The target is the cell division protein ZapA from Pseudomonas: MNLDDGVEVFSILGNEYSVKAPPGEQQALRQAFGMLERTLAQTKRSHPTLIGDRLLVLAALNLCQRQVELSQGHAHAMDQCKSRIDALVSRCSDTQD

The starting design is a 63-residue minibinder: MLKLLMKIFSKKFKAEKRYDENGEPYFVLNAKPEEYVLALALGAMIGVLEKGKKHKNIELRRQ

Structure prediction before any mutation:
């Protein structure tokens, strides 16, 4: 898996990830990693005591909000889909847990 | 909260654990390029919860 064609290695929160994307998508992948890194850094600066899973959760929520702000028409639809998914997941958790 | 968010993202990206020729696990995610930042966040969530190895493998596919 490592060192295969089309594989990029990224470091996220002290872990290394080998990520393979379809041909032609390498720049989009690098841009996405940069965005994730910047969001983690911003979240850490705003909440210096957060580490590990809590830092990642807050960064992921910030990424969701940023995606909403960048994608105007899709922003509203994505937010509604997230809310519906949350409701469905809560229902499934009640029956599956 | 991490487990709930990971569950939501895993359903969105249809996350699947697979094993390569050497028996090493990797995760396959269905994501478009505009969704890669959230897919990488999911990969990181999985990495935090799946202790043991500090090296994880992810494959992004288009549907």
């Amino acid at each position: 898996m490592n060192l295969d064609d089309g594989v990029e290695v990224f470091s996220i929160l002290g872990n290394e990830y080998s990520v393979k994307a379809p041909p032609g998508e390498q720049q989009a992948l690098r841009q996405a990693f940069g965005m994730l890194e910047r969001t983690l850094a911003q979240t850490k600066r705003s909440h210096p005591t957060l580490i590990g899973d809590r830092l990642l959760v807050l960064a992921a929520l910030n990424l969701c909000q940023r995606q909403v702000e960048l994608s105007q028409g899709h922003a509203h639809a994505m937010d509604q889909c997230k809310s519906r998914i949350d409701a469905l997941v809560s229902r499934c958790s009640d029956t599956q847990d | 909260m991490l487990k709930l968010l990971m569950k939501i993202f895993s359903k969105k990206f249809k996350a699947e654990k697979r094993y390569d020729e050497n028996g090493e696990p990797y995760f396959v995610l269905n994501a478009k390029p505009e969704e890669y930042v959230l897919a990488l966040a999911l990969g990181a969530m999985i990495g935090v919860l799946e202790k043991g190895k500090k090296h994880k493998n992810i494959e992004l596919r288009r549907q």

The binder's first helix lies along target V57, L61 and C64. Its second helix rests on a largely hydrophobic surface that includes target L29, A32, L36, L56 and L63, and its third strand pairs with target E16, S18 and K20 through backbone hydrogen bonds. All structures and outcomes here are computed from models of the interface, not measured.

Each step mutates the binder and compares the variant with the incumbent, the best design so far.

Step 1 changes L to W at position 4, which has no steady target contact, and I to E at position 58, which touches target V19 and pairs with S18 and K20. Would this likely compromise the binder's hold?

Prediction: Yes, severely. The variant has no reliable pose. Burying a charge beside V19 could disrupt the strand pairing, though the bulky tryptophan may also contribute.

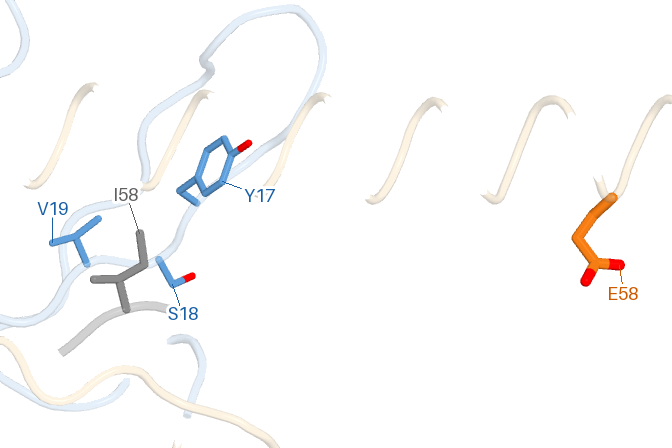
I to E at position 58, overlaid on the earlier pose near target Y17, S18 and V19, with the old side chain gray, the new one orange and target residues blue. The close-ups each come from a single predicted structure, whose polar contacts are dashed; a bond that most other predictions lack is treated as absent in the text.

Step 2 changes E to N at position 34, whose backbone bonds to target Q67, and Y to V at position 36, which touches target A21, E25, A28 and L29. Should we expect binding to stay intact or change?

Prediction: It changes, much for the worse. Again the model settles on no dependable placement. Valine probably cannot cover the patch that the tyrosine ring spans, but the mutations are not tested apart.

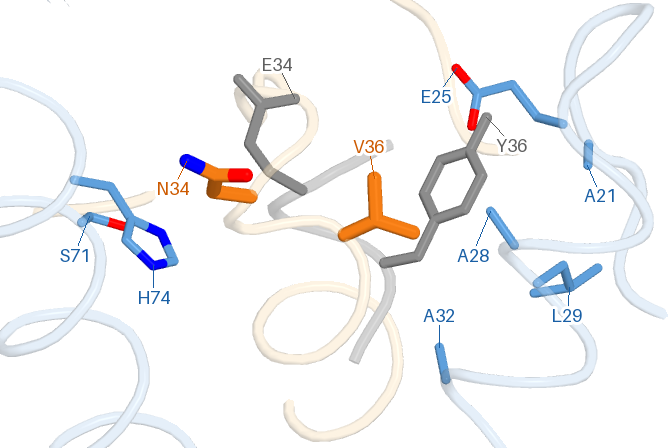
Y to V at position 36 and E to N at position 34, near target A21, E25, A28 and L29.

Step 3 changes L to F at position 2, against target D53 and V57, and K to H at position 56, which touches target Y17 and pairs with E16 and S18. How does predicted affinity compare with the incumbent's?

Prediction: The variant outperforms it, and both mutations carry forward. F2 keeps the same neighbors, H56 adds target N15, and binder F9 reaches target A60. The rings may cover the surface more fully, though neither can be credited alone.

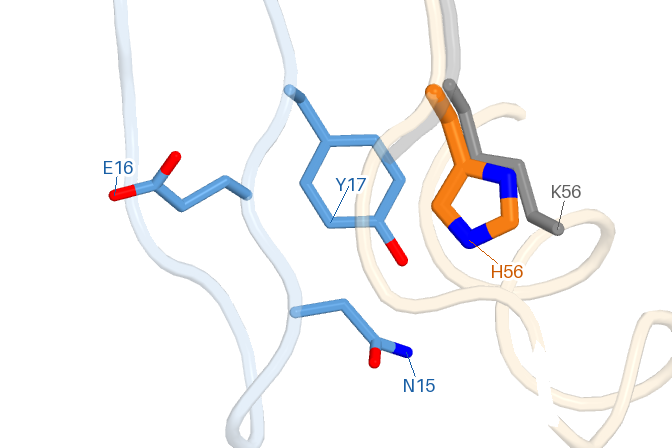
K to H at position 56, beside target N15, E16 and Y17.

Step 4 changes L to I at position 40, nestled among target V19, L29, A32 and F33, and M to A at position 45, against target L56. Is the variant expected to enhance binding?

Prediction: No, it greatly reduces binding. I40 retains only L29. A45 touches L56 and V57, but binder F2 loses its target contacts. Branching near the backbone at 40 and lost bulk at 45 may shift how the helices sit.

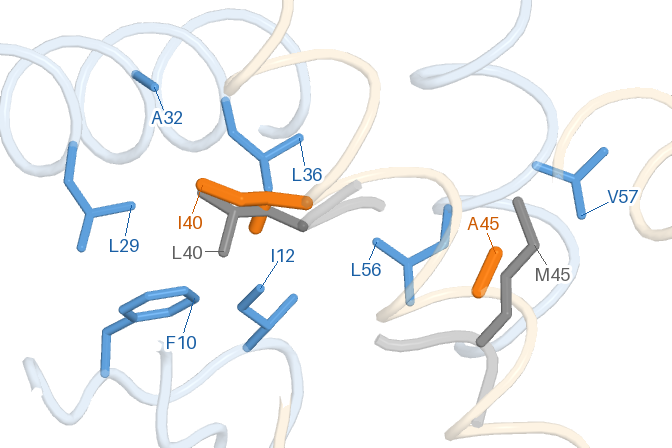
L to I at position 40 and M to A at position 45, near target L29, A32, L56 and V57.

Step 5 changes M to F at position 45, against target L56, and H to T at position 56, beside target N15 and Y17. Would the hold likely suffer?

Prediction: Yes, it weakens. F45 extends to target V57 and A60, while T56 keeps the strand pairing but loses N15. A rigid ring may fit less comfortably than flexible methionine, although either mutation could be responsible.

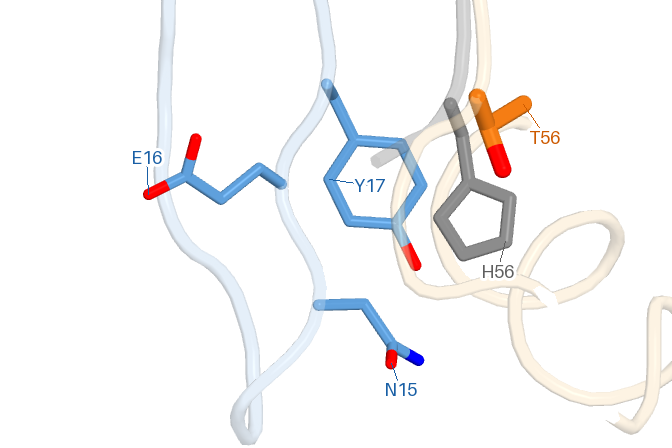
H to T at position 56, beside target N15, E16 and Y17.

Step 6 changes F back to L at position 2, against target D53 and V57, and A to V at position 41, which grazes target L36. Should we expect binding to hold steady or shift?

Prediction: It stays about the same, and the incumbent remains. L2 keeps both neighbors and V41 reaches target A60, while binder F9, L40 and H56 lose contact with target A60, V19 and N15, respectively. Gains and losses may cancel.

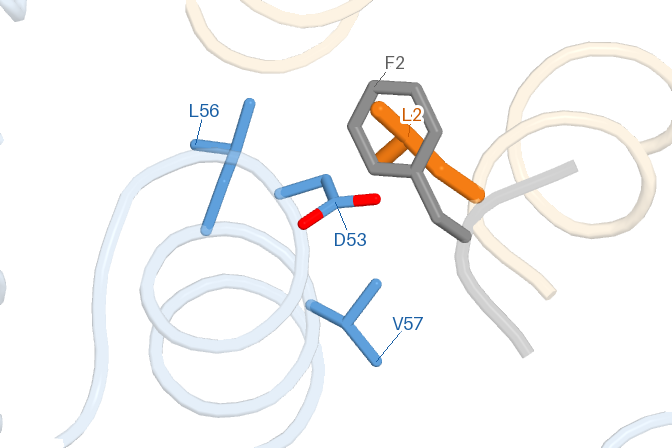
F to L at position 2, near target D53, L56 and V57.

Step 7 again changes A to V at position 41, near target L36, now with H to L at position 56, beside target N15 and Y17. Where does predicted affinity stand against the incumbent's?

Prediction: It matches closely, so neither mutation is kept. V41 again meets target A60, and L56 of the binder loses N15 but keeps Y17 and the strand pairing. Those hydrogen bonds use the backbone, which may explain the tolerance.

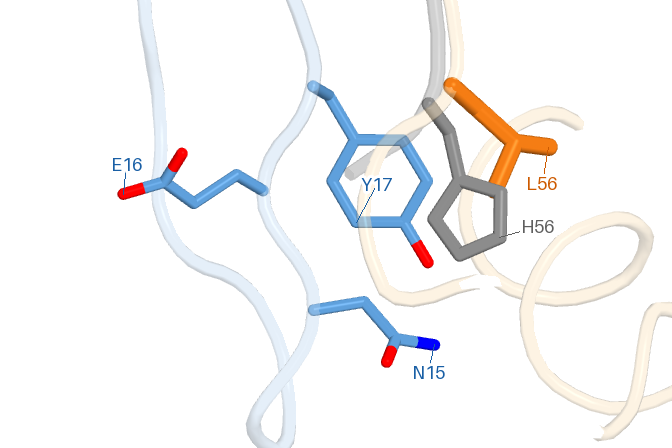
H to L at position 56, beside target N15, E16 and Y17.

Step 8 changes V to I at position 48, against target D53, and L to I at position 60, which touches target V19 and A21 and pairs with K20. Is binding expected to improve?

Prediction: Yes, it improves, and both mutations join the incumbent. I48 adds target L56, and I60 trades A21 for P22. Binder Y36 also reaches P22, and the backbone of binder A44 bonds to target Y17. Extra reach at 48 and isoleucine's preference for strands could both help.

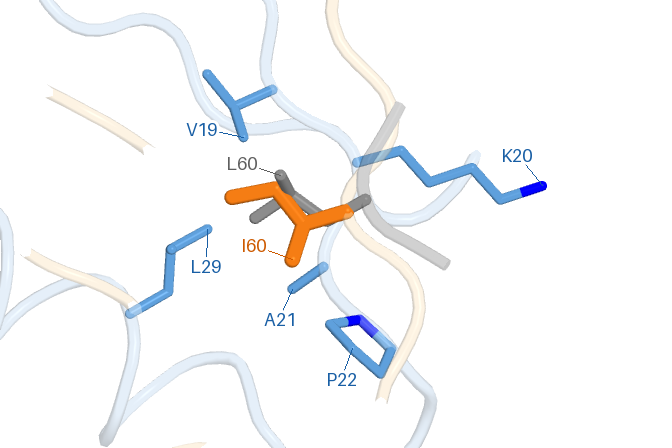
L to I at position 60, near target V19, K20, A21 and P22.

Step 9 changes P to Y at position 33, which brushes target E25, and A to Q at position 44, which touches target I12 and L56 and bonds to Y17. Would this likely loosen the hold?

Prediction: Yes, greatly. Y33 meets target A28 and Q44 adds a hydrogen bond to Y17, but binder Y36 loses target L29. Glutamine may be too large for its site, and removing proline may alter the helix's start.

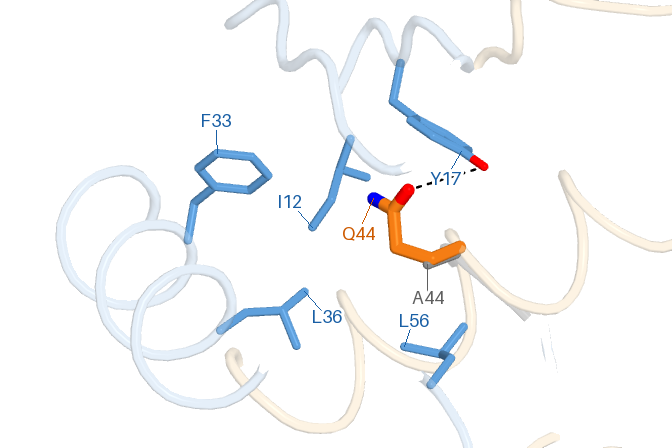
A to Q at position 44, among target I12, Y17, L36 and L56.

Step 10 changes A to P at position 41, lightly touching target L36, L56 and A60, and G to A at position 47, close to target N15 and Y17. Should we expect binding to be preserved or altered?

Prediction: It is altered, and far weaker. P41 contacts L36 and A47 contacts Y17, but the binder loses its hydrogen bond to target Q67 and the contact between its F9 and target A60. Proline lacks a backbone NH and probably distorts the helix.

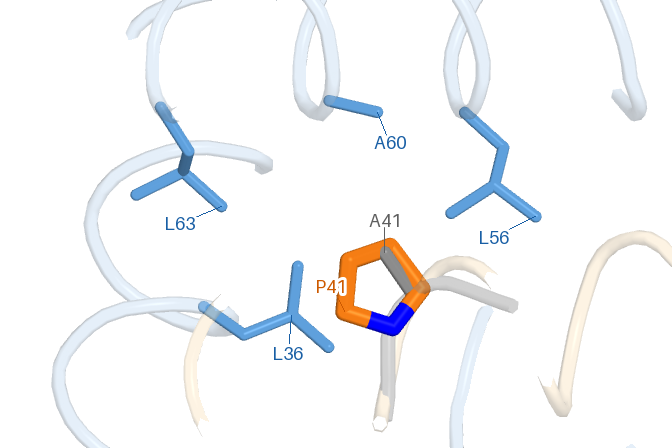
A to P at position 41, near target L36, L56, A60 and L63.

Step 11 changes L to A at position 5, against target V57 and L61, and A to L at position 44, by target I12, Y17 and L56. How does the variant's predicted affinity compare?

Prediction: It falls far short of the incumbent's. A5 loses L61, while L44 presses against Y17 and reaches target L36. The pair plausibly leaves a gap at one site and crowds the other.

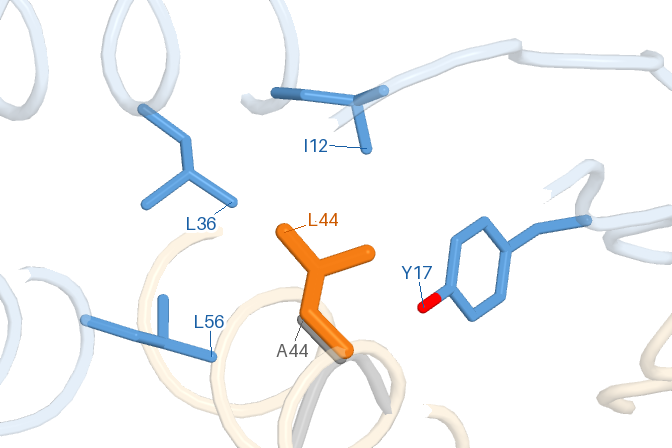
A to L at position 44, among target I12, Y17, L36 and L56.

Step 12 changes A to I at position 44, by target I12, Y17 and L56, and M to S at position 45, also against L56. Is stronger binding expected?

Prediction: No, binding is much weaker. I44 leans on Y17, S45 hardly reaches L56, and binder F9 loses target A60. Crowding at 44 and reduced hydrophobic cover at 45 are both plausible causes.

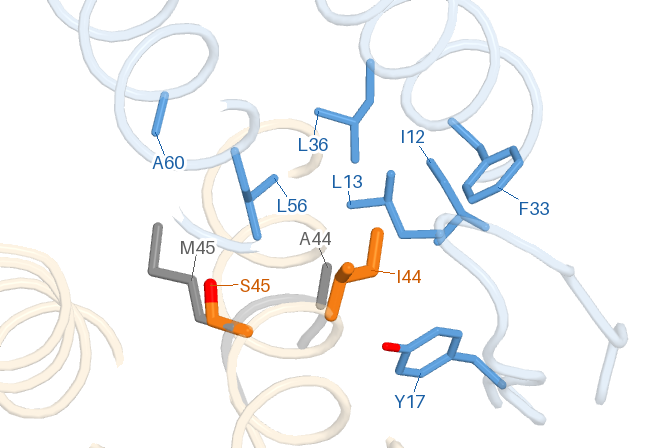
A to I at position 44 and M to S at position 45, near target I12, Y17 and L56.

Step 13 changes E to D at position 35, which grazes target Q67, and G to A at position 43, which grazes target Y17. Would the hold likely be compromised?

Prediction: Unlikely; it probably tightens, and both mutations carry forward. Each new residue remains at the fringe, so contacts do not explain the gain. Alanine may steady the helix better than glycine.

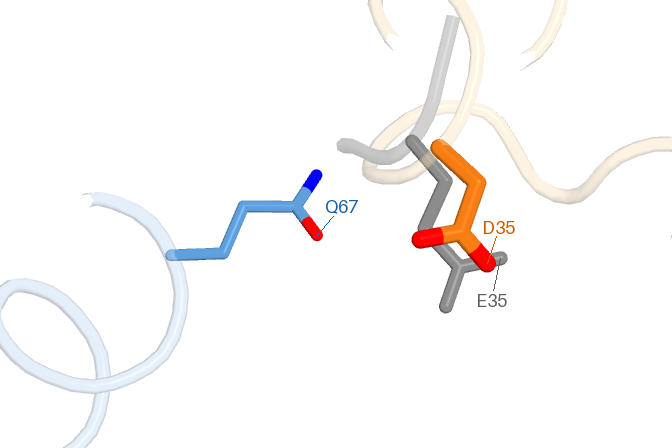
E to D at position 35, near target Q67.

Step 14 changes L to N at position 5, against target V57 and L61, and E to F at position 59, against target K20. Should we expect binding to stay as it is?

Prediction: No, it worsens sharply. N5 loses L61, F59 still touches K20, and binder Y36 and I60 lose target P22. Polar asparagine likely suits the hydrophobic patch poorly, and removing a negative charge beside K20 may add to the cost.

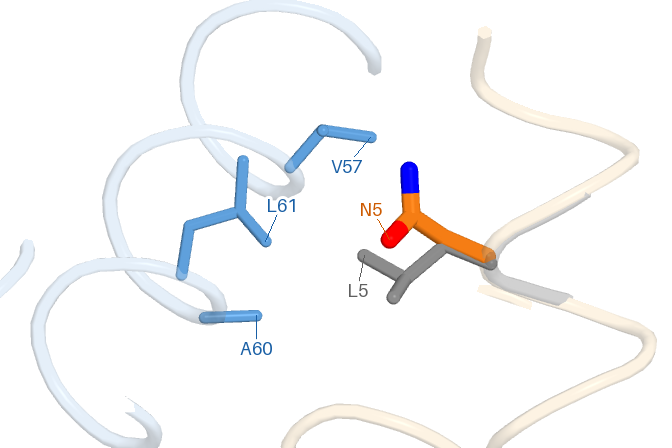
L to N at position 5, near target V57, A60 and L61.

Step 15 changes L to Y at position 5, against target V57 and L61, and R to Q at position 61, just brushing target P22. How does predicted affinity measure up?

Prediction: It falls short of the incumbent's. Y5 keeps both neighbors and Q61 stays peripheral, but binder L38 loses target Q67. Tyrosine may preserve hydrophobic cover while fitting less neatly than leucine.

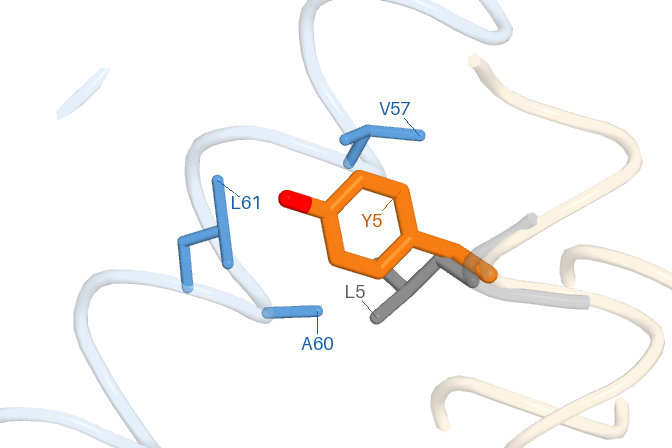
L to Y at position 5, near target V57, A60 and L61.

Step 16 changes F to H at position 2, against target D53 and V57, and V to L at position 37, among target A32, M35, L36 and L63. Is the variant expected to bind more tightly?

Prediction: No, it binds much less tightly. Both keep their neighbors and H2 adds a hydrogen bond to D53, though binder I60 loses target V19. The contacts explain little; leucine may overfill its pocket, or histidine may be too polar beside V57.

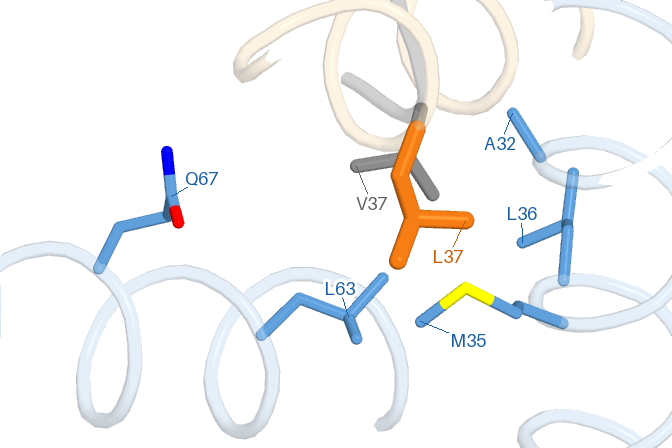
V to L at position 37, among target A32, M35, L36 and L63.

Step 17 changes A to Y at position 41, near target L36, L56 and A60, and A to P at position 43, near target Y17. Would this likely weaken the hold?

Prediction: Yes, substantially. Y41 spreads across those neighbors plus target A59 and L63, and P43 bonds to Y17 through its backbone. However, binder L40 loses target V19, A44 loses its bond to Y17, and M45 loses L56. A bulky ring and a mid-helix proline could each unseat the helix.

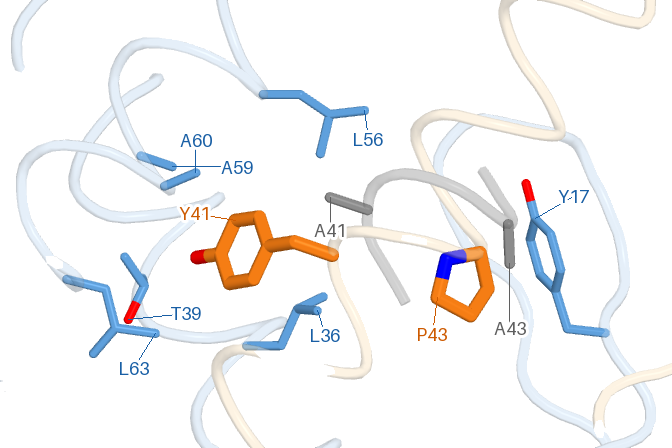
A to Y at position 41 and A to P at position 43, near target Y17, L36, L56 and A60.

Step 18 changes L to T at position 38, against target L63, C64 and Q67, and A to H at position 44, by target I12, Y17 and L56. Should we expect binding to remain intact or change?

Prediction: It changes, greatly for the worse. T38 makes no lasting target contact, and binder Y36 loses target P22. H44 touches and hydrogen-bonds to Y17, but probably crowds the site.

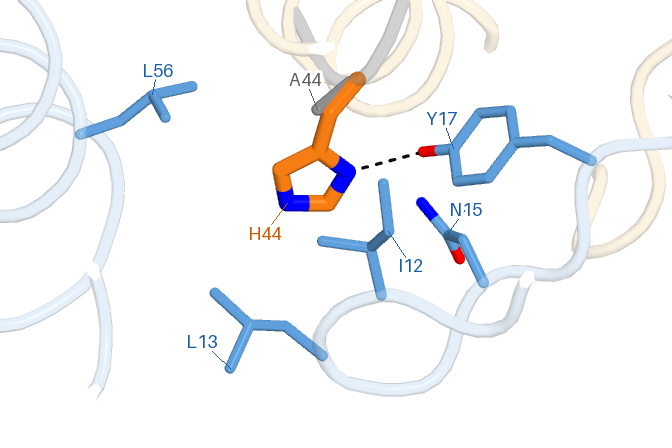
A to H at position 44, with the old binder overlaid on the new pose, near target I12, Y17 and L56.

The best design is the incumbent from step 13, predicted to bind far better than the start, with a confidently modelled interface. It carries F2, D35, A43, I48, H56 and I60: MFKLLMKIFSKKFKAEKRYDENGEPYFVLNAKPEDYVLALALAAMIGILEKGKKHHNIEIRRQ

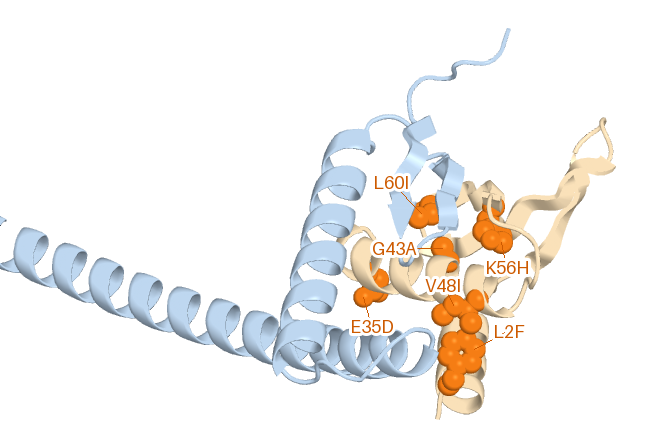
The final complex, with the target pale blue, the binder pale orange and side chains that differ from the start as orange spheres.

The predictions favor a binder that combines closely fitted hydrophobic helices with a strand paired to target E16, S18 and K20. Because mutations come in pairs, each positional preference is an inference.

On the first helix, they favor phenylalanine or leucine at 2 and leucine at 5, covering target V57 and L61. On the second, they favor tyrosine at 36, valine at 37, leucine at 38 and 40, methionine at 45 and isoleucine at 48. Small residues suit the positions between: alanine or valine at 41, and alanine at 43 and 44. Along the strand, isoleucines at 58 and 60 cover target V19, while position 56 accepts histidine or leucine beside target Y17.

The predictions argue against proline within the second helix, charge at 58, and shrinking the hydrophobic anchors or making them polar. They also disfavor enlarging A44: every variant that does so fares far worse, even with added contacts.